The target is the flagella synthesis protein FlgN from Salmonella typhimurium.

Target sequence: MTRLSEILDQMTTVLNDLKTVMDAEQQQLSVGQINGSQLQRITEEKSSLLATLDYLEQQRRLEQNAQRSANDDIAERWQAITEKTQHLRDLNQHNGWLLEGQIERNQQALEVLKPHQEPTLYGADGQTSVSHRGGKKISI

Starting minibinder sequence: SAEEADREYLRILEELATAPIEEFDYAAAAERVRSAPLTPEQREDLEFFVEPYRSHAEAERFIRRLQ

Folding the sequences together gives this model.
């Protein structure tokens, strides 16, 4: 197995892992009350996988410059990588839209943070939260 | 000091709450939260809000480089 072929296999494995983590991220962002500890673990894993992919892409470019002959197996593996990357772009776009929704909730929470205002016990909403890590209800 | 921590906390929270996602430098904000004079609870709270946006931007940069 050539060095370039090994690099492409490693990239494919990492891309599959990244999709799994980004699917988990989407699930966390889609619930009504986000688990902050779990989301933090997800973003740490994403960063590790992205660093690995960046390294592998740099190694791929070096190996591709050293190899000049076309190879159907290499082209097929690269096509699969390109398709996976496109799916990750769509997934990241969806996660970005979910994050934009969190910004709007933060703005609404900040507007209710008046001096000396505290959440009351007479709330009709059972999901009223004072946690900085969770829901987007009023916090002080 | 505790007063400096409270000011820094509220300033970062307000910046996060009012910034457009595509114009805010979340990587710089994440570094600021890691290094600022915040209480551990304040830091953990702000990391909860900042890191997902930084992580999203990081993924977008890699995907653009590959395409």
């Amino acid at each position: 197995m050539t060095r370039l072929s090994e690099i492409l296999d490693q990239m494919t494995t990492v891309l599959n892992d990244l999709k799994t983590v980004m699917d988990a991220e989407q699930q966390q962002l889609s619930v009504g009350q986000i688990n902050g500890s779990q989301l933090q673990r997800i973003t740490e894993e994403k960063s590790s996988l992205l660093a690995t992919l960046d390294y592998l892409e740099q190694q791929r470019r070096l190996e591709q410059n050293a190899q000049r002959s076309a190879n159907d197996d290499i082209a097929e593996r690269w096509q699969a990588i390109t398709e996976k990357t496109q799916h990750l772009r769509d997934l990241n776009q969806h996660n970005g839209w979910l994050l934009e929704g969190q910004i709007e909730r933060n703005q609404q929470a900040l507007e209710v943070l008046k001096p000396h205002q505290e959440p009351t016990l007479y709330g009709a909403d059972g999901q009223t939260s004072v946690s900085h890590r969770g829901g987007k209800k009023i916090s002080i | 000091s505790a007063e400096e921590a409270d000011r820094e906390y509220l300033r970062i929270l307000e910046e996060l709450a009012t910034a457009p996602i595509e114009e805010f430098d979340y990587a710089a904000a994440a570094e600021r939260v890691r290094s600022a004079p915040l209480t551990p609870e304040q830091r953990e709270d702000l990391e909860f809000f900042v890191e997902p946006y930084r992580s999203h931007a990081e993924a977008e940069r890699f995907i653009r480089r590959l395409q």

Nothing here is measured in an experiment; every structure and every change in binding is a computed prediction.

## Round 1

Does the binder lose affinity for FlgN with Ala19Tyr, Ile21Tyr and Leu66Ser?

Prediction: Yes, a large loss is expected, so the starting design remains the template, the design on which new swaps are made.

In the template, Ala19 only grazes the target, Ile21 rests on target Leu99, Glu100 and Ile103, and Leu66 meets target Glu57 and Thr85. The variant cannot be placed reliably. Disturbing two separate packing sites may be the cause, but no single swap can be blamed.

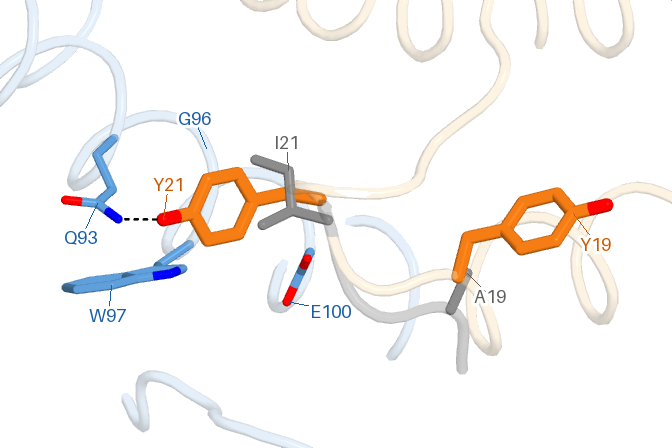
Ile21Tyr and Ala19Tyr, with the old binder laid onto the new pose, show old side chains in gray, new ones in orange, and target Gln93, Gly96, Trp97 and Glu100 in blue. Here and below, any dashes link polar atoms that lie close in one sampled model; the description keeps to bonds found in a majority of the models.

## Round 2

How do Ala30Val and Asp45Ile alter the way the binder recognises FlgN?

Prediction: Modelled recognition probably worsens, and the template stays.

Neither original residue holds a steady target contact, nor does Val30. Ile45 finds target Asn106 and Leu121, but the pose shifts, and binder Leu13 and Glu14 leave target Leu110. The new hydrophobic contact may not repay what is displaced.

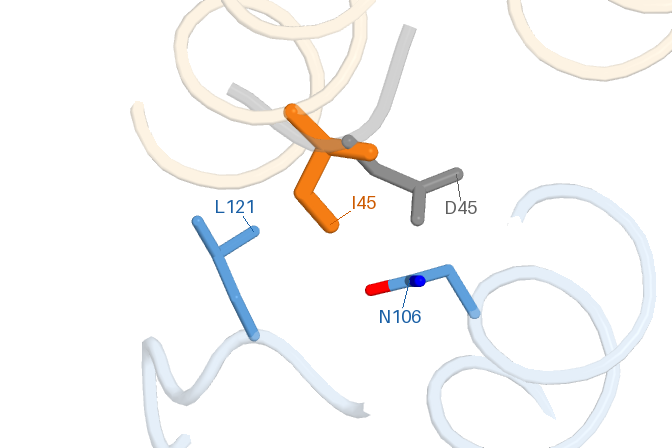
Asp45Ile is shown with target Asn106 and Leu121, the old binder overlaid on the new pose.

## Round 3

Is His56Asn worth making in the binder?

Prediction: Probably not; binding is predicted to fall, and His56 stays.

His56 hydrogen-bonds to target Asn92 and lies against Asn92, Gly96 and Leu99. Asparagine keeps the hydrogen bonds but loses the packing, and the binder shifts. This lone swap suggests that the site needs the ring's surface as well as its polar atoms.

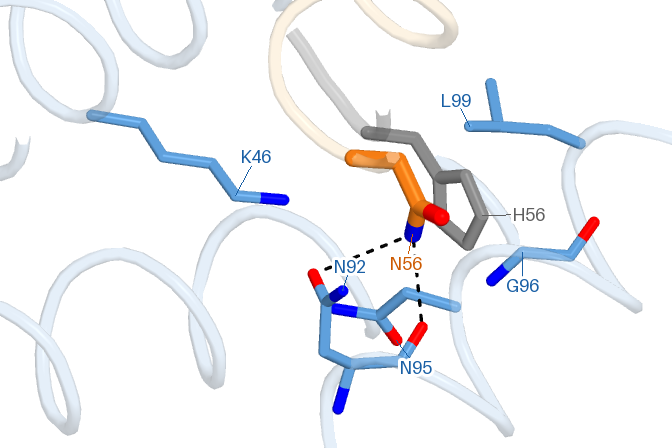
His56Asn is shown with target Asn92, Gly96 and Leu99.

## Round 4

Do Leu13Arg and Ile63Phe in the binder make its association with FlgN less stable?

Prediction: No, computed stability is about the same. Neither swap is kept.

Arg13 retains leucine's contact with target Leu110 and adds a hydrogen bond to Asn106. Phe63, like isoleucine, touches target Leu88 and Arg89, and also reaches Leu18, Met22 and Asn92. However, the pose moves and binder Glu14 and Ala17 lose contacts, perhaps cancelling the gains.

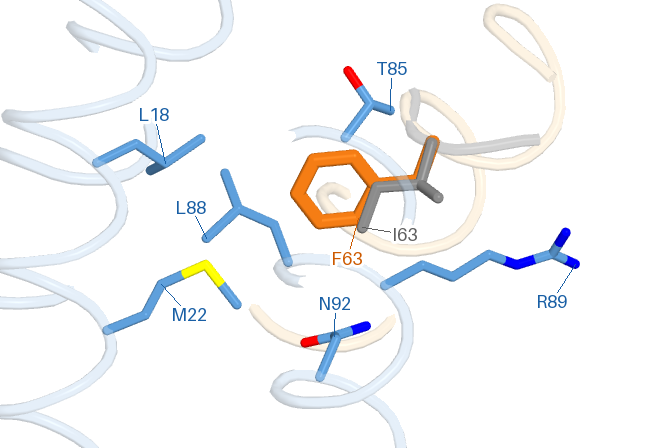
Ile63Phe is shown with target Leu18, Met22, Leu88, Arg89 and Asn92.

## Round 5

Is the variant with Tyr9Phe and His56Gly a poorer binder than the template?

Prediction: Yes, it is predicted to be far poorer, and is dropped.

No dependable pose emerges. Tyr9, in the binder's first helix, has no steady target contact in this template, whereas glycine at 56 removes a side chain that both packs and hydrogen-bonds at target Asn92. That is the likelier cause, especially as glycine also tends to loosen helices, though the swaps are not separated.

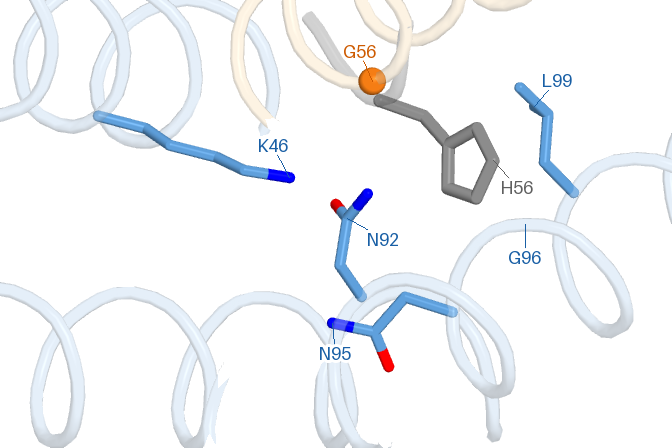
His56Gly is shown with target Asn92, Gly96 and Leu99.

## Round 6

Does the binder lose affinity with Ala19Ile, His56Leu and Leu66Phe?

Prediction: Yes, computed affinity drops, and the template stands.

Leu56 leans on target Asn95 and Leu99, but only its backbone can still hydrogen-bond to Asn92. Loop residue 19 loses its faint touch on target Ile103. Phe66 adds contacts with target Met11, Leu53 and Trp78 in a shifted pose. Losing histidine is a plausible cause, in line with the other swaps at 56.

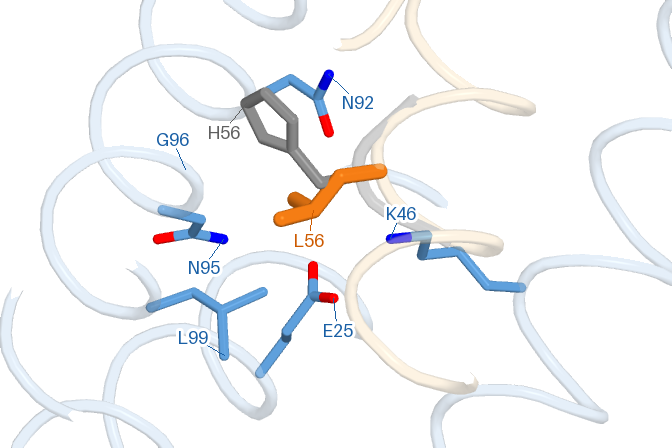
His56Leu is shown with target Asn92, Asn95 and Leu99.

## Round 7

Are Phe48Arg, Pro52Gln and Leu66Phe worth making in the binder?

Prediction: Probably, yes. A gain in binding is predicted, and this becomes the template.

All three lie in the third helix. Arg48 keeps contact with target Ile34 but not Gly36. Gln52 touches target Leu99 as well as Leu39, and Phe66 adds target Met11 and Trp78 to Glu57 and Thr85. The pose shifts, bringing binder Tyr9 onto target Asn106 and Leu110. Replacing proline, which cannot donate a backbone hydrogen bond, may steady the helix, but the gain belongs to the set.

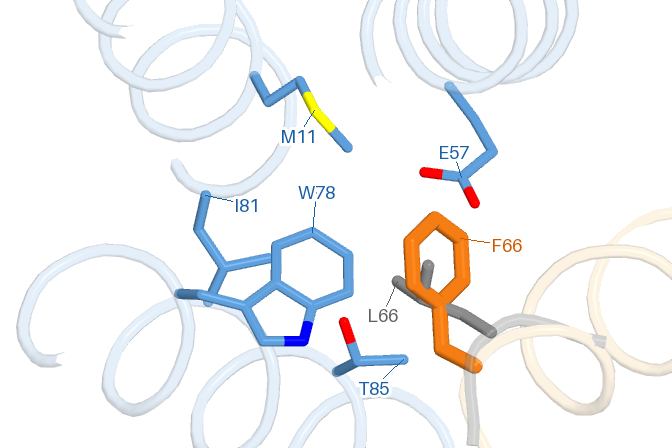
Leu66Phe is shown with target Met11, Glu57, Trp78 and Thr85.

## Round 8

Do Gln52Ala and Tyr53Phe in the binder make the association less stable?

Prediction: No, the modelled association becomes more stable. Both swaps enter the template.

Ala52 gives up target Leu39 but stays on Leu99. Phe53 keeps tyrosine's contacts with target Leu99 and Ile103 and adds Glu100. A small, helix-favoring residue and a ring without a hydroxyl may together suit this largely hydrophobic patch.

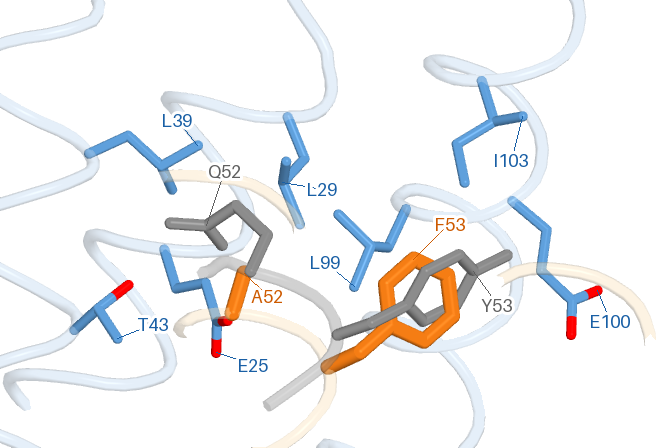
Tyr53Phe and Gln52Ala are shown with target Leu39, Leu99, Glu100 and Ile103.

## Round 9

Is the variant with Tyr9Thr, Ala17His and Ser55Trp a poorer binder than the template?

Prediction: No, it is expected to be about equivalent, and is not adopted.

Ala17 and Ser55 only brush the target. His17 hydrogen-bonds to target Glu104, and Trp55 covers target Thr43, Ser47 and Leu50. The shorter Thr9 still meets target Leu110 but loses the hydrogen bond to Asn106. Gains and losses seem to balance.

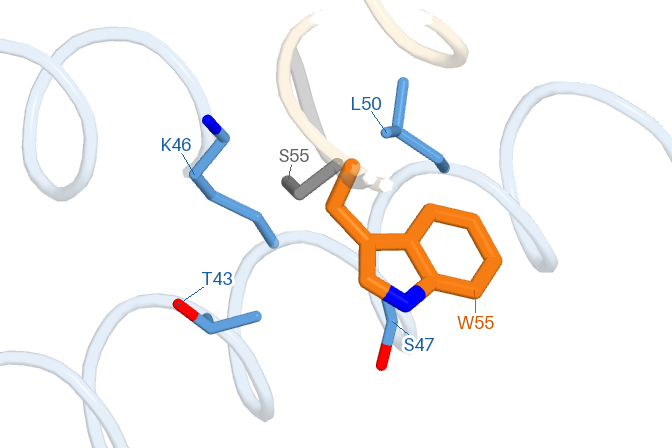
Ser55Trp is shown with target Thr43, Lys46, Ser47 and Leu50.

## Round 10

Does the binder lose affinity with Arg48Leu and Ala52Gln?

Prediction: Yes, predicted affinity falls sharply, and both swaps are discarded.

Arg48 hydrogen-bonds to the backbone of target Gly36; Leu48 cannot, and sits on Leu39 instead. Gln52 keeps target Leu99, hydrogen-bonds to Thr43 and also touches Leu39. Since glutamine is tolerated in round 7, the trouble may be leucine or the pairing, though the contacts do not explain so large a fall.

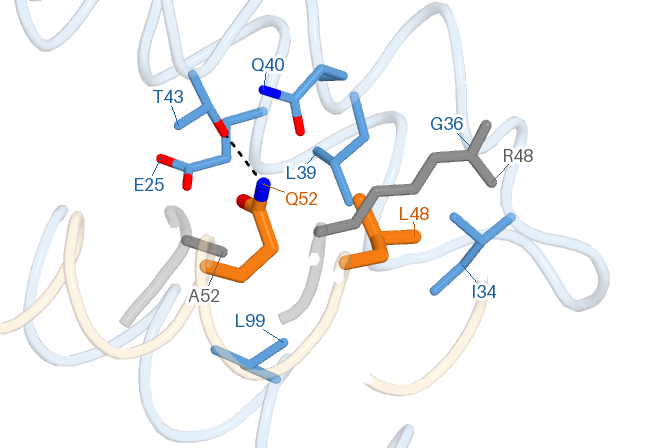
Ala52Gln and Arg48Leu are shown with target Gly36, Leu39, Thr43 and Leu99.

## Round 11

How does Arg48Glu alter the way the binder recognises FlgN?

Prediction: Recognition is expected to improve, and Glu48 joins the template.

Glutamate stays against target Gly36 without arginine's hydrogen bond, so that bond appears dispensable. Nearby, binder Glu51 gains a hydrogen bond to target Thr43, and binder Phe49 meets target Asn106. The swap alone earns the credit, but it forms no salt bridge, so its effect may be indirect.

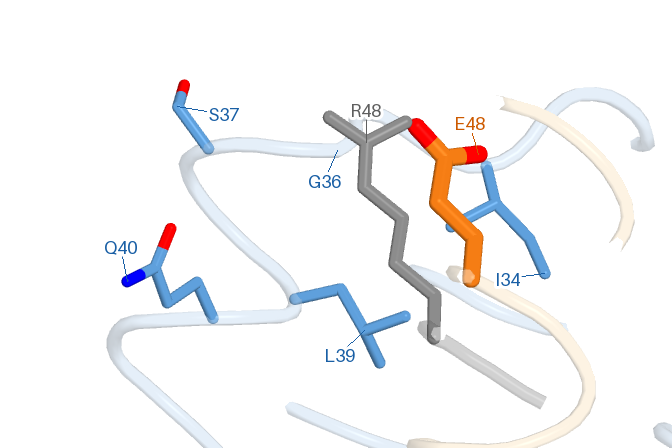
Arg48Glu is shown with target Ile34, Gly36 and Leu39.

## Round 12

Are Ala17Gly and Phe66Leu worth making in the binder?

Prediction: Not for binding; little change is expected, and the template stays.

Gly17 loses most of alanine's contact with target Ile103. Leu66 keeps target Trp78 and Thr85, exchanging Met11 and Ile81 for Glu57. An aliphatic side chain may serve about as well as an aromatic one here.

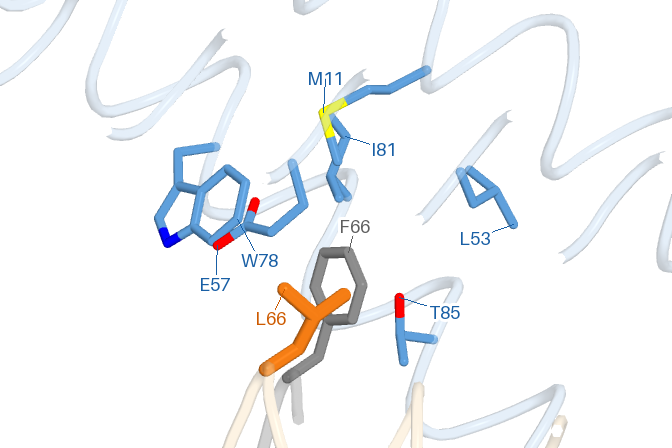
Phe66Leu is shown with target Met11, Glu57, Trp78, Ile81 and Thr85.

## Round 13

Do Asp6Leu and Glu58Leu in the binder make the association less stable?

Prediction: Yes, it is computed to be much less stable. Neither swap is kept.

Leu6 settles onto target Leu110, which aspartate only skims. Leu58 lies on target Ser47 and Leu50 as glutamate does, but cannot hydrogen-bond to Ser47. Covering that hydroxyl without offering a partner may be costly. Binder Leu10 and Leu13 also leave target Gln107, so either swap could contribute.

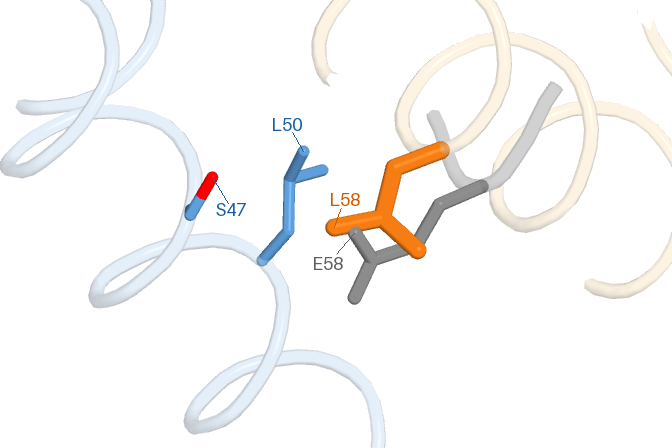
Glu58Leu is shown with target Ser47 and Leu50.

## Round 14

Do Glu60Asp and Phe66Leu make a poorer binder than the template?

Prediction: No, a better binder is predicted, and it becomes the template.

Asp60 loses glutamate's salt bridge to target Arg89 and its hydrogen bond to Asn92. Leu66 again trades target Met11 and Ile81 for Glu57, while binder Ala59 gains target Leu50. The neutral result with Phe66Leu in round 12 hints at a role for Asp60, but neither swap is tested alone, and the contacts do not account for the gain.

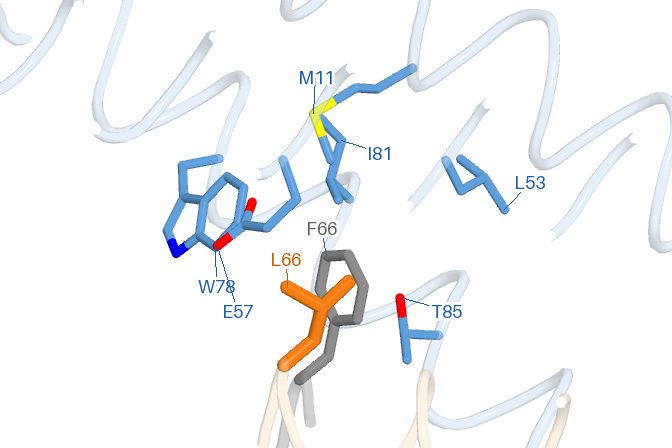
Phe66Leu is shown with target Glu57, Trp78 and Thr85.

## Round 15

Does the binder lose affinity with Ala17Gly and Leu46Ala?

Prediction: No, modelled affinity is roughly preserved. The template is unchanged.

Gly17 lets go of target Ile103 and only grazes Glu100. Binder position 46 has no steady target contact with either side chain. Together with round 12, this suggests that the methyl group of Ala17 contributes little.

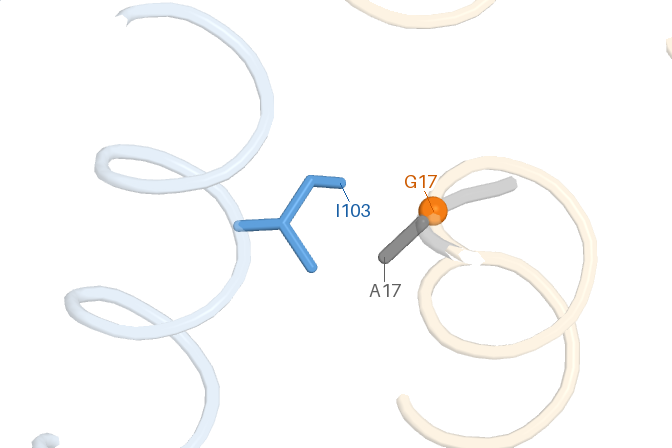
Ala17Gly is shown with target Ile103.

## Round 16

How do Glu48Tyr and Phe53Trp alter the way the binder recognises FlgN?

Prediction: Recognition is predicted to worsen, so both swaps are dropped.

The larger residues keep the same target partners: Gly36 for Tyr48, and Leu99, Glu100 and Ile103 for Trp53. Elsewhere, binder Glu14 and Asp45 lose their hydrogen bonds to target Gln107 and Asn106, respectively. The added bulk may unsettle the surrounding fit.

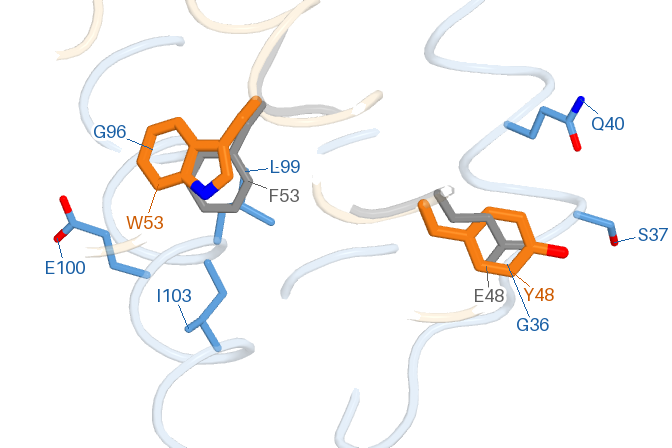
Phe53Trp and Glu48Tyr are shown with target Gly36, Leu99, Glu100 and Ile103.

## Round 17

Are Asp6Ile, Glu58Tyr and Phe62Met worth making in the binder?

Prediction: Not for binding; no real change is expected, and none is kept.

Ile6 loses aspartate's contact with target Leu110. Tyr58 trades the hydrogen bond to target Ser47 for one to Asp54 and rests on Leu50 and Ala51. Met62 keeps target Leu50 and Leu53 and adds Asp54. Unlike leucine, tyrosine at 58 still offers a polar group, which may explain why it is tolerated.

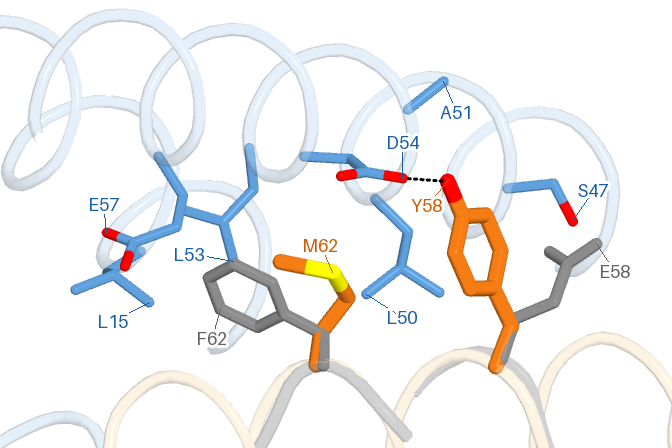
Phe62Met and Glu58Tyr are shown with target Ser47, Leu50, Ala51, Leu53 and Asp54.

## Which design comes out best?

The template from round 14 is predicted to bind far better than the starting design. Its net swaps are Phe48Glu, Pro52Ala, Tyr53Phe and Glu60Asp, with position 66 back to leucine.

Final sequence: SAEEADREYLRILEELATAPIEEFDYAAAAERVRSAPLTPEQREDLEEFVEAFRSHAEADRFIRRLQ

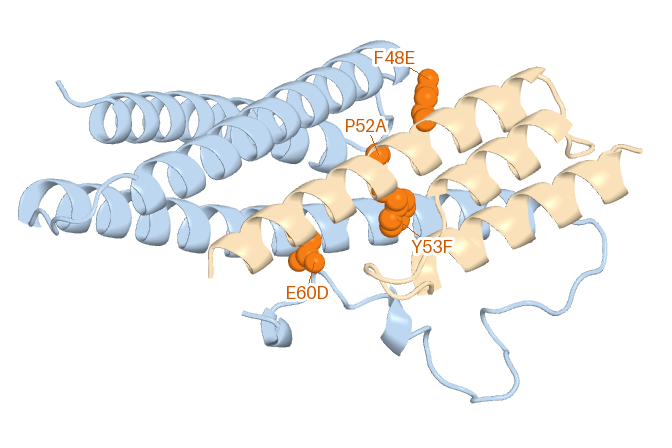
The final complex shows the target in pale blue and the binder in pale orange, with side chains that differ from the start as orange spheres.

## What does FlgN want from a binder?

The predictions favor an interface carried mainly by the binder's third helix. Histidine suits position 56, where it both packs and hydrogen-bonds at target Asn92. On one side, binder Phe49, a small Ala52 and an aromatic Phe53 cover the patch around target Leu99 and Ile103. On the other, hydrophobic residues at 62, 63 and 66 meet target Leu50, Leu88 and Trp78, respectively, with some apparent freedom in size.

Among polar positions, the predictions favor glutamate at 48, a hydrogen-bonding side chain at 58 and, less certainly, aspartate at 60. Binder Arg65, never swapped, forms a salt bridge with target Asp54. The first helix adds contacts from Tyr9, Leu10 and Leu13 along target Ile103 to Leu110.

The predictions argue most directly against replacing His56. On the evidence of combined swaps, they also disfavor leucine or tyrosine at 48, tryptophan at 53, leucines at 6 and 58, and tyrosines at 19 and 21 alongside serine at 66. Extra contacts from a larger side chain do not by themselves mean better predicted binding.